# Tuning a helical minibinder against an Armillaria Fido domain

The starting design is a 63-residue minibinder with two helices joined by a loop, modelled against a Fido domain-containing protein from Armillaria.

Target sequence: MSSMVTRLLTPTYATMLNTHLVRQSVIVKPNELKSALVRPSQIARYEPHRSERYLAASLAYGIVKNHPFMDGNKRTGFLLGHMYLRAQGFPGLVMRDEDVTRIVDLFVGVADGSVDLEELSEMLERHT

Starting design: MDELFEDLEFFLEVYFEALRVALKFIKYDPDPSDEEKERLIKEAKEDYKAFKKLMKELRKRKG

Predicted structure:
Amino acid sequence: MSSMVTRLLTPTYATMLNTHLVRQSVIVKPNELKSALVRPSQIARYEPHRSERYLAASLAYGIVKNHPFMDGNKRTGFLLGHMYLRAQGFPGLVMRDEDVTRIVDLFVGVADGSVDLEELSEMLERHT
Amino acid sequence: MDELFEDLEFFLEVYFEALRVALKFIKYDPDPSDEEKERLIKEAKEDYKAFKKLMKELRKRKG
């Protein structure tokens, strides 16, 4: 995991991203934010066979499910997961405009509980 | 401070590449109102202008 990715996965950088995307959002569950941000390193340690796209999916999933911010958790989780991949030279969560509506629907499903982590990861892997 | 400076430059480049995709995500997100979406787009344009200014300053300090 690169030095830049390690810094991206801190409460400081995650909060900065949320503030840029929402402007009036605040952290309401700081421990839940920390928990979500350690998911990639924990999975890499204990499940080393998992792909970076799975790790990105788990990061984004954690932000959405743990709901650490007052608002913008879907946007922030998406952006963190996308930047996590891009910062390492991989294709992001979405690279084509025609895929965006499906990705939004997946994240809405994560938020309402209809999409679990395995389903999110599988659907994200079907798209580059 | 050179390490922090380079990390910030790289972070901002990755961020602004990703911002375009994030704005499309917001376009289809059912949660924000139309007014909130318009505000976010306006603010993203302002952020892009500030980004270009910051990158000019960073290049001046390195060269």

The binder's first helix makes most of the contacts. At one end, its Glu3 and Asp7 form salt bridges with target Arg7. Along the middle, its Phe10, Phe11, Val14 and Tyr15 cover a largely nonpolar surface that includes target Met4, Leu17 and Met83. Farther on, binder Val21 and Phe25 meet target Phe78 and its neighbours, while the loop and second helix reach target Lys74, Arg75, Arg23 and His20.

All structures and outcomes here reflect a computer model's view of the interface, and none comes from the bench. Mutations are always in the binder.

## P30W and E36Q

What happens when P30W and E36Q enter the starting design?

Prediction: Computed binding goes down. Binder Pro30 originally touches target Val108, and binder Glu36 pairs with target Arg75 while lying near the like-charged Asp71. The mutant cannot be placed reliably, so it is unclear whether the bulky loop residue or the lost charge matters more. Both are dropped.

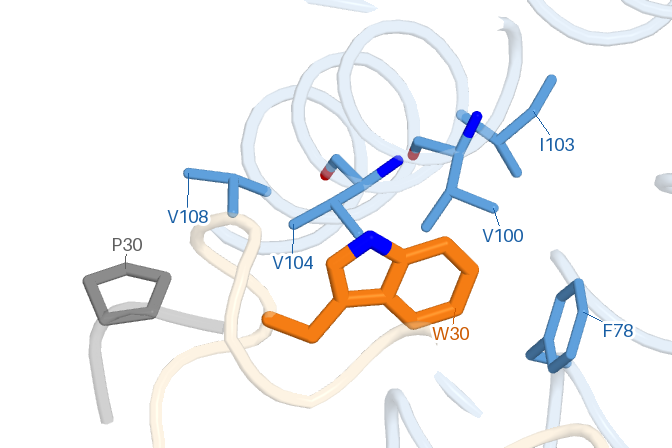
P30W laid onto the earlier pose near target Val104 and Val108, with the old side chain gray, the new one orange and target residues blue. Dashes in these pictures mark polar contacts in a single prediction; a bond that most other predictions lack is treated as absent in the text.

## F10L

How does the starting design respond to F10L?

Prediction: The mutant is a better predicted binder. In the first helix, Phe10 touches target Met4 and Ala87, whereas leucine keeps only Met4. Elsewhere, binder Leu40 gains contact with target Leu21, and binder Arg20 loses its salt bridge to target Asp97. A smaller hydrophobic side chain may let the helix settle more comfortably. This becomes the best design so far.

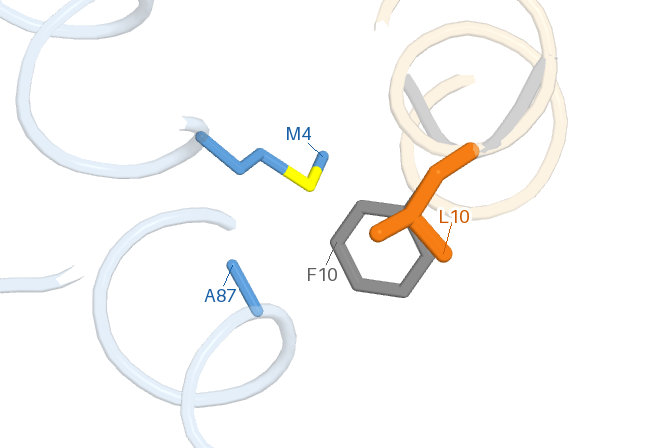
F10L beside target Met4 and Ala87.

## P32L and L40Q

What follows from adding P32L and L40Q?

Prediction: Computed binding goes up, and both mutations are kept. In the second helix, Leu40 rests against target Leu21 and Val22; glutamine instead hydrogen-bonds to target Asp71 and Arg75. In the loop, Pro32 leans on that arginine, which leucine only grazes. An amide can both donate and accept hydrogen bonds, plausibly suiting this mixed-charge patch, but the binder also shifts and neither mutation is tested alone.

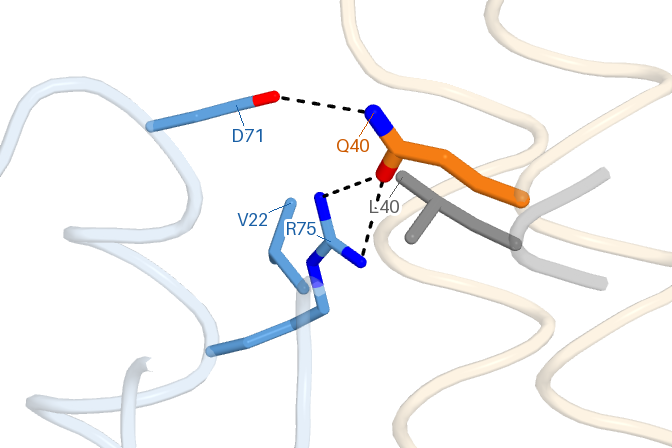
L40Q with target Val22, Asp71 and Arg75, the old binder laid onto the new pose.

## L32H and E43W

How does the best design so far fare with L32H and E43W?

Prediction: This is a poorer predicted binder. Loop residue His32 gains a hydrogen bond to target Asp71. In the second helix, Trp43 keeps the glutamate's contact with target Arg23 and also reaches Gln24. These added contacts do not explain the decline, and the pair is set aside.

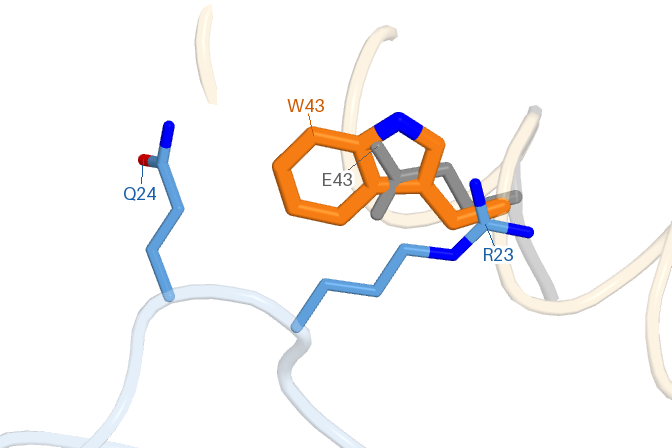
E43W beside target Arg23 and Gln24.

## Y28N and D47T

What do Y28N and D47T do together?

Prediction: Computed binding stays about level. Binder Tyr28 lies against target Val104, which asparagine scarcely reaches, and threonine gives up the salt bridge from binder Asp47 to target Arg23. Neither original contact seems essential, although new ones elsewhere may compensate. The best design so far stands.

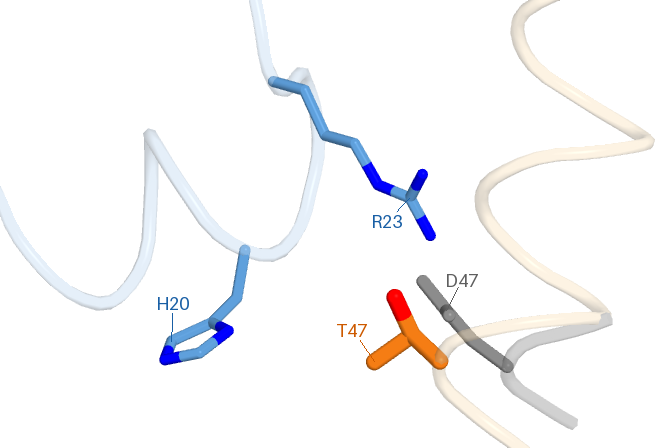
D47T near target His20 and Arg23.

## F25Y and Y28K

Where does pairing F25Y with Y28K lead?

Prediction: Computed binding falls sharply, and neither mutation is kept. Binder Phe25 nestles among target Phe78, Val104, Phe107, Lys74 and Arg75, with binder Tyr28 also on Val104. No dependable pose emerges for the mutant. A hydroxyl and a positive charge may be unwelcome beside these nonpolar groups and basic residues.

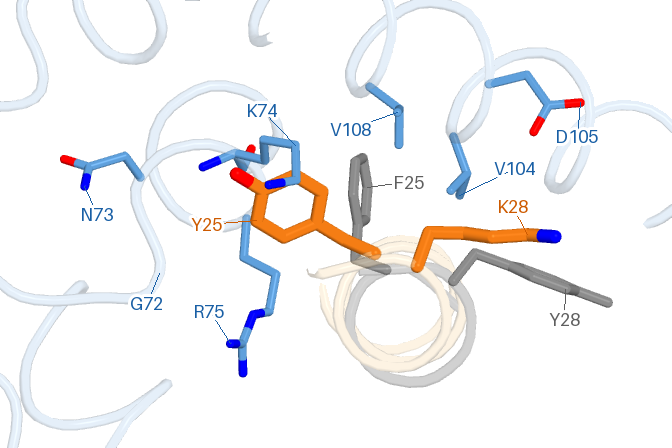
F25Y and Y28K laid onto the earlier pose near target Lys74, Arg75, Val104 and Val108.

## A22N and F25L

What about A22N combined with F25L?

Prediction: Computed binding rises, making this the best design so far. Binder Asn22 touches target Arg75, as alanine does. Leu25 keeps target Lys74, Arg75 and Val104 but lets go of Phe78 and Phe107, while binder Val14 gains target Leu79 and His82. An aromatic ring appears unnecessary at position 25, though the gain belongs to the pair.

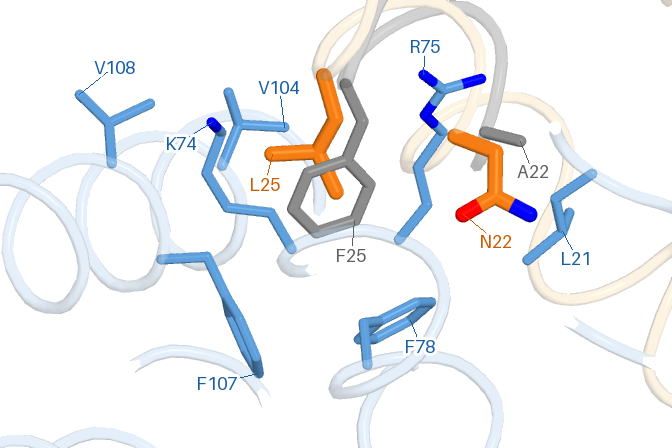
F25L and A22N near target Lys74, Arg75, Phe78 and Val104.

## D7V, L10K, I26K and E43D

How does the design take D7V, L10K, I26K and E43D at once?

Prediction: The result is a far poorer predicted binder, and all four are discarded. Beforehand, binder Asp7 pairs with target Arg7, binder Leu10 touches target Met4, Arg86 and Ala87, and binder Ile26 and Glu43 meet target Arg75 and Arg23, respectively. The mutant's placement is uncertain. Putting lysines beside target arginines could cause repulsion, but no single mutation can be blamed.

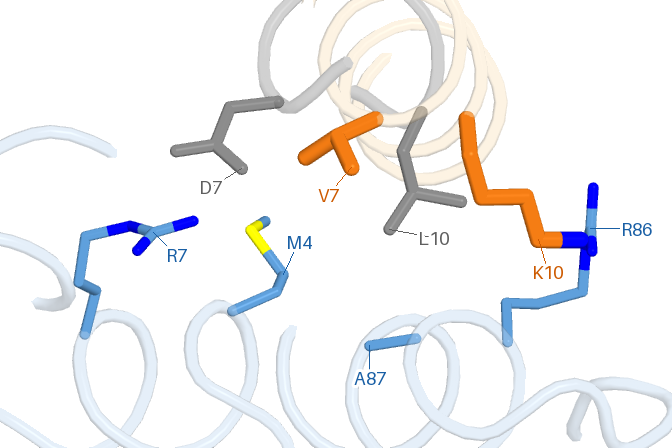
L10K and D7V laid onto the earlier pose beside target Met4, Arg7, Arg86 and Ala87.

## E3D, L25E, I26V and L32F

What is the effect of E3D, L25E, I26V and L32F?

Prediction: Computed binding drops steeply, so none is retained. The model finds no convincing arrangement. Aspartate shortens binder Glu3's reach toward target Arg7, glutamate puts a charge where binder Leu25 covers target Val104, and the other two mutations alter residues beside target Arg75. Burying that new charge is one possible cost.

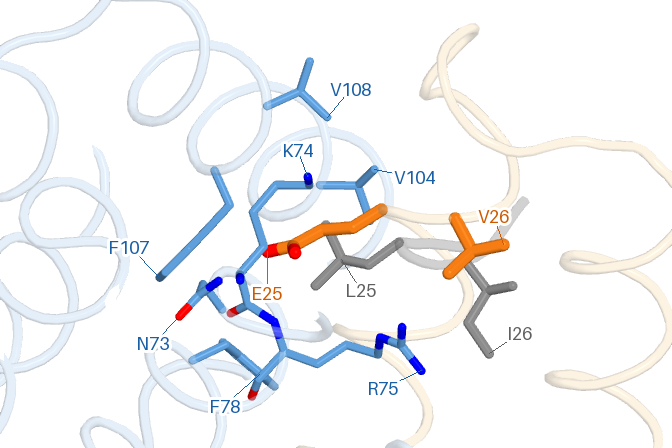
L25E and I26V laid onto the earlier pose near target Lys74, Arg75 and Val104.

## L10W and L25Y

What comes of the aromatic pair L10W and L25Y?

Prediction: Computed binding goes down a long way, and both leucines stay. Each ring touches the same target residues as the leucine it replaces, yet the binder shifts and its Val14 loses target Leu79 and His82. The extra bulk may unseat the helix, which would fit the earlier results at both positions.

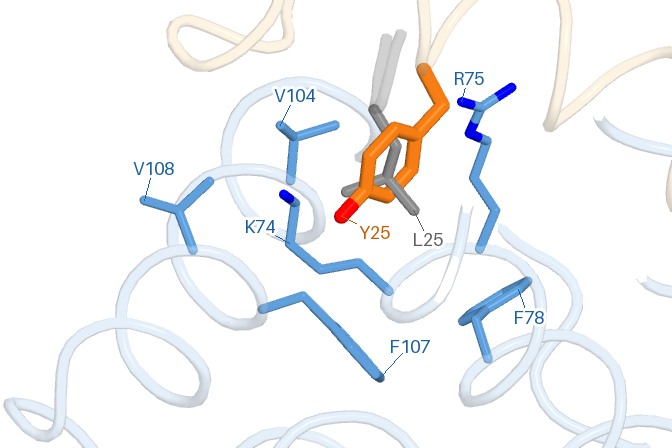
L25Y among target Lys74, Arg75, Phe78 and Val104.

## V21A

What does V21A do on its own?

Prediction: It makes a poorer predicted binder. Binder Val21 sits in a hydrophobic cluster of target Phe78, Val94, Val100 and Ile103. Alanine only brushes target Leu79 and Met95 in a shifted pose. Valine's branched side chain probably anchors this part of the helix, and it remains.

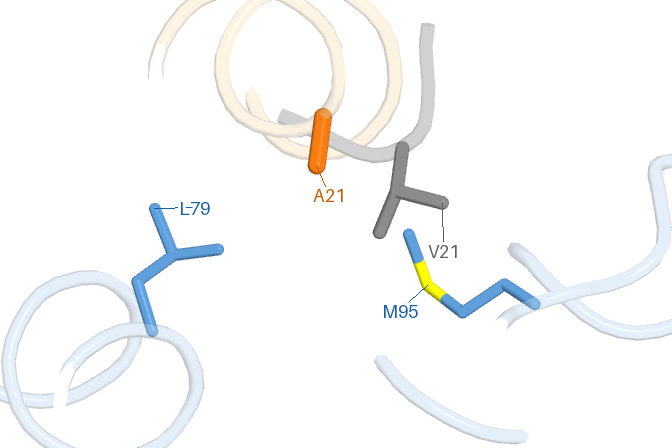
V21A near target Leu79 and Met95, the old binder laid onto the new pose.

## E3I

And what of E3I alone?

Prediction: Computed binding goes down sharply. Near the start of the first helix, Glu3 forms a salt bridge with target Arg7. Isoleucine finds no lasting partner, and the binder moves, losing the contact between its Val14 and target Leu79. The charge pair likely holds this end in register, so glutamate stays.

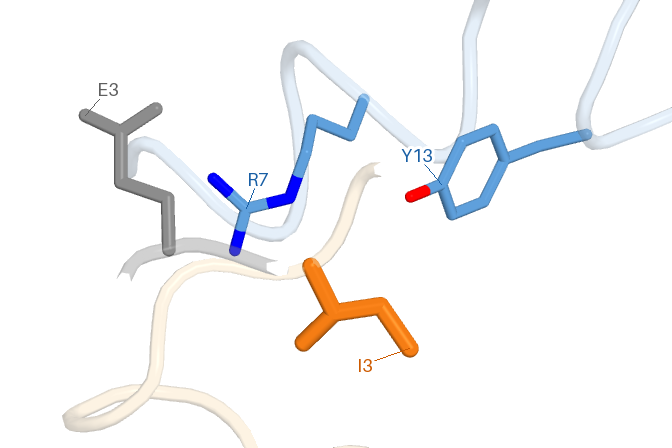
E3I near target Arg7 and Tyr13, the old binder laid onto the new pose.

## D7Y and F11A

How do D7Y and F11A play out?

Prediction: This mutant is a much poorer predicted binder and is not kept. Binder Tyr7 lies against target Met4, Arg7 and Leu8 but cannot form aspartate's salt bridge. Ala11 loses the phenylalanine's contacts with target Leu17 and His20. The pose changes, perhaps because bulk is added at one helical turn and removed from the next.

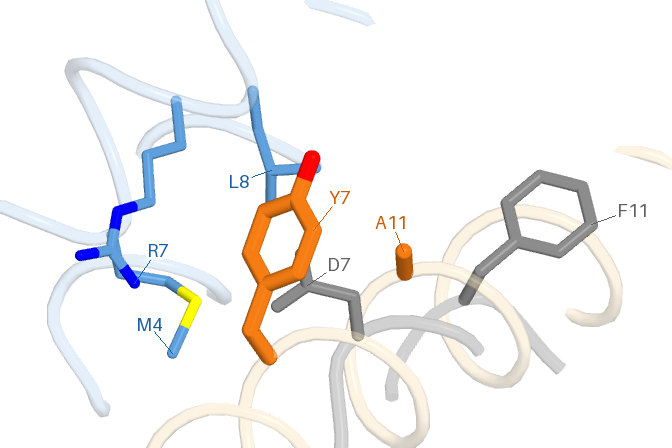
D7Y and F11A with target Met4, Arg7 and Leu8, the old binder laid onto the new pose.

## R39Q

What difference does R39Q make?

Prediction: Computed binding is essentially unchanged. Arg39, in the binder's second helix, hydrogen-bonds to target Gln24, while the shorter glutamine makes no persistent contact. That bond seems to contribute little. The best design so far keeps its arginine.

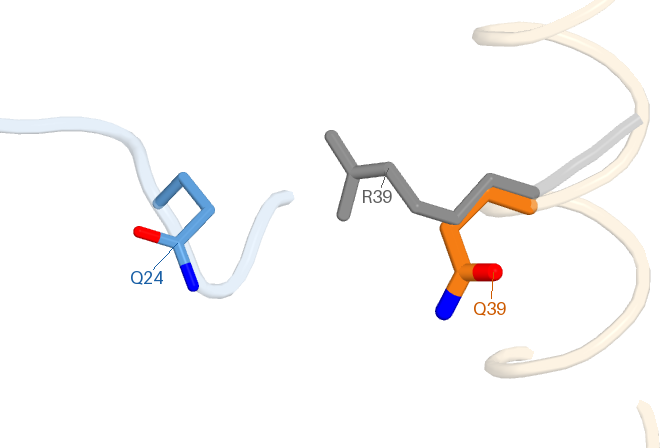
R39Q near target Gln24.

## E13D and Y15R

What happens with E13D and Y15R?

Prediction: A large fall in computed binding rules out the pair. Binder Glu13 forms a salt bridge with target Arg86, and binder Tyr15 lightly touches target His20. The mutant has no trustworthy pose. The shorter acid might struggle to reach, or arginine might sit badly near the hydrophobic face.

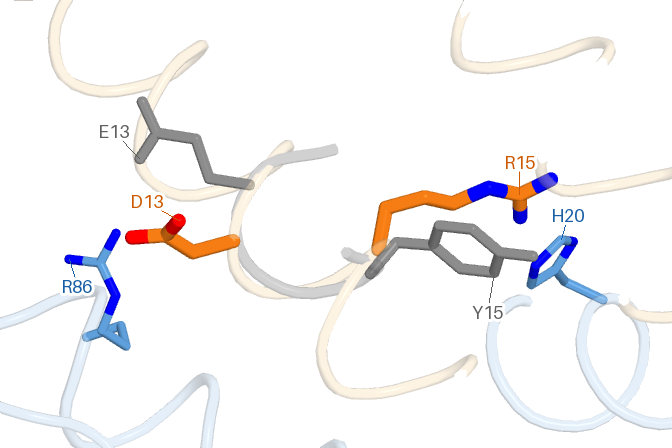
Y15R and E13D laid onto the earlier pose near target His20 and Arg86.

## E3L, D7L, E17D and L32D

How do E3L, D7L, E17D and L32D fare together?

Prediction: They give a far poorer predicted binder and are all dropped. Both new leucines touch target Met4 and Arg7, but the salt bridges to that arginine disappear. Binder Asp17 still pairs with target Arg86, yet loses glutamate's hydrogen bond to target His82. Loop residue Asp32 brings negative charge close to target Asp71. Any could contribute, and losing Glu3 echoes E3I.

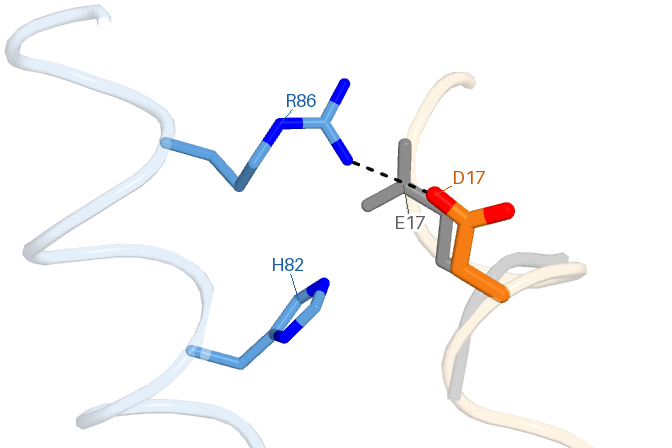
E17D beside target His82 and Arg86.

## D7M, K24L, E43H and D47S

What results from D7M, K24L, E43H and D47S?

Prediction: Computed binding goes up, and all four are kept. Binder Met7 trades a salt bridge for packing across target Met4, Arg7 and Tyr13, while binder Glu3 retains its charge pairing and gains hydrogen bonds to target Ser3 and the Met4 backbone. Binder Leu24 keeps target Val104 but loses Val100. In the second helix, His43 adds a hydrogen bond to the backbone of target His20, and Ser47 gives up the salt bridge to target Arg23. The new packing and hydrogen bonds may outweigh the lost charge pairs, though their individual shares are unknown.

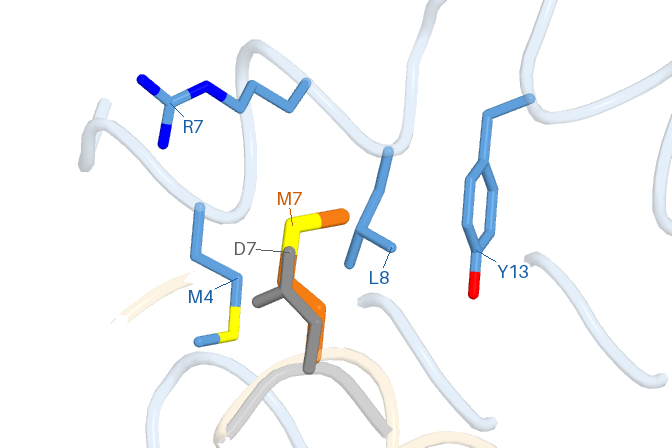
D7M among target Met4, Arg7, Leu8 and Tyr13.

## What this target wants from a binder

The best design overall carries D7M, F10L, A22N, K24L, F25L, P32L, L40Q, E43H and D47S. It is a far better predicted binder than the start, with a confidently modelled interface.

Final design: MDELFEMLELFLEVYFEALRVNLLLIKYDPDLSDEEKERQIKHAKESYKAFKKLMKELRKRKG

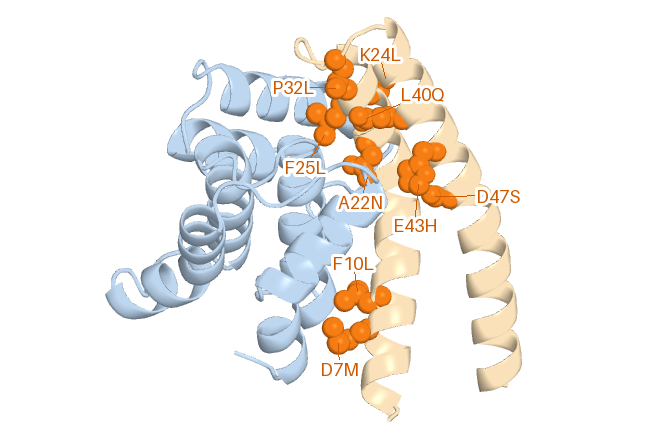
The final complex, with the target pale blue, the binder pale orange and side chains that differ from the start as orange spheres.

The predictions favor a first helix with moderately sized hydrophobic side chains: Leu10 against target Met83 and Ala87, Val14 on target Leu79 and Met83, Val21 in the cluster around target Phe78, and Leu25 on target Val104. Binder Phe11 stays on target Leu17.

They also favor glutamates flanking this strip, with binder Glu3 paired to target Arg7 and binder Glu13 and Glu17 to target Arg86. In the second helix, Gln40 and His43 supply hydrogen bonds to target Asp71, Arg75 and the His20 backbone. Single mutations support Glu3, Leu10 and Val21, while the rest is inferred from combinations and contacts. Binder positions 39 and 47 appear tolerant.

The clearest things to avoid are removing the acid at binder position 3 and shrinking Val21. Mutants with larger rings or charges at positions 10 and 25, or with shortened glutamates, also have lower predicted binding, though always alongside other mutations.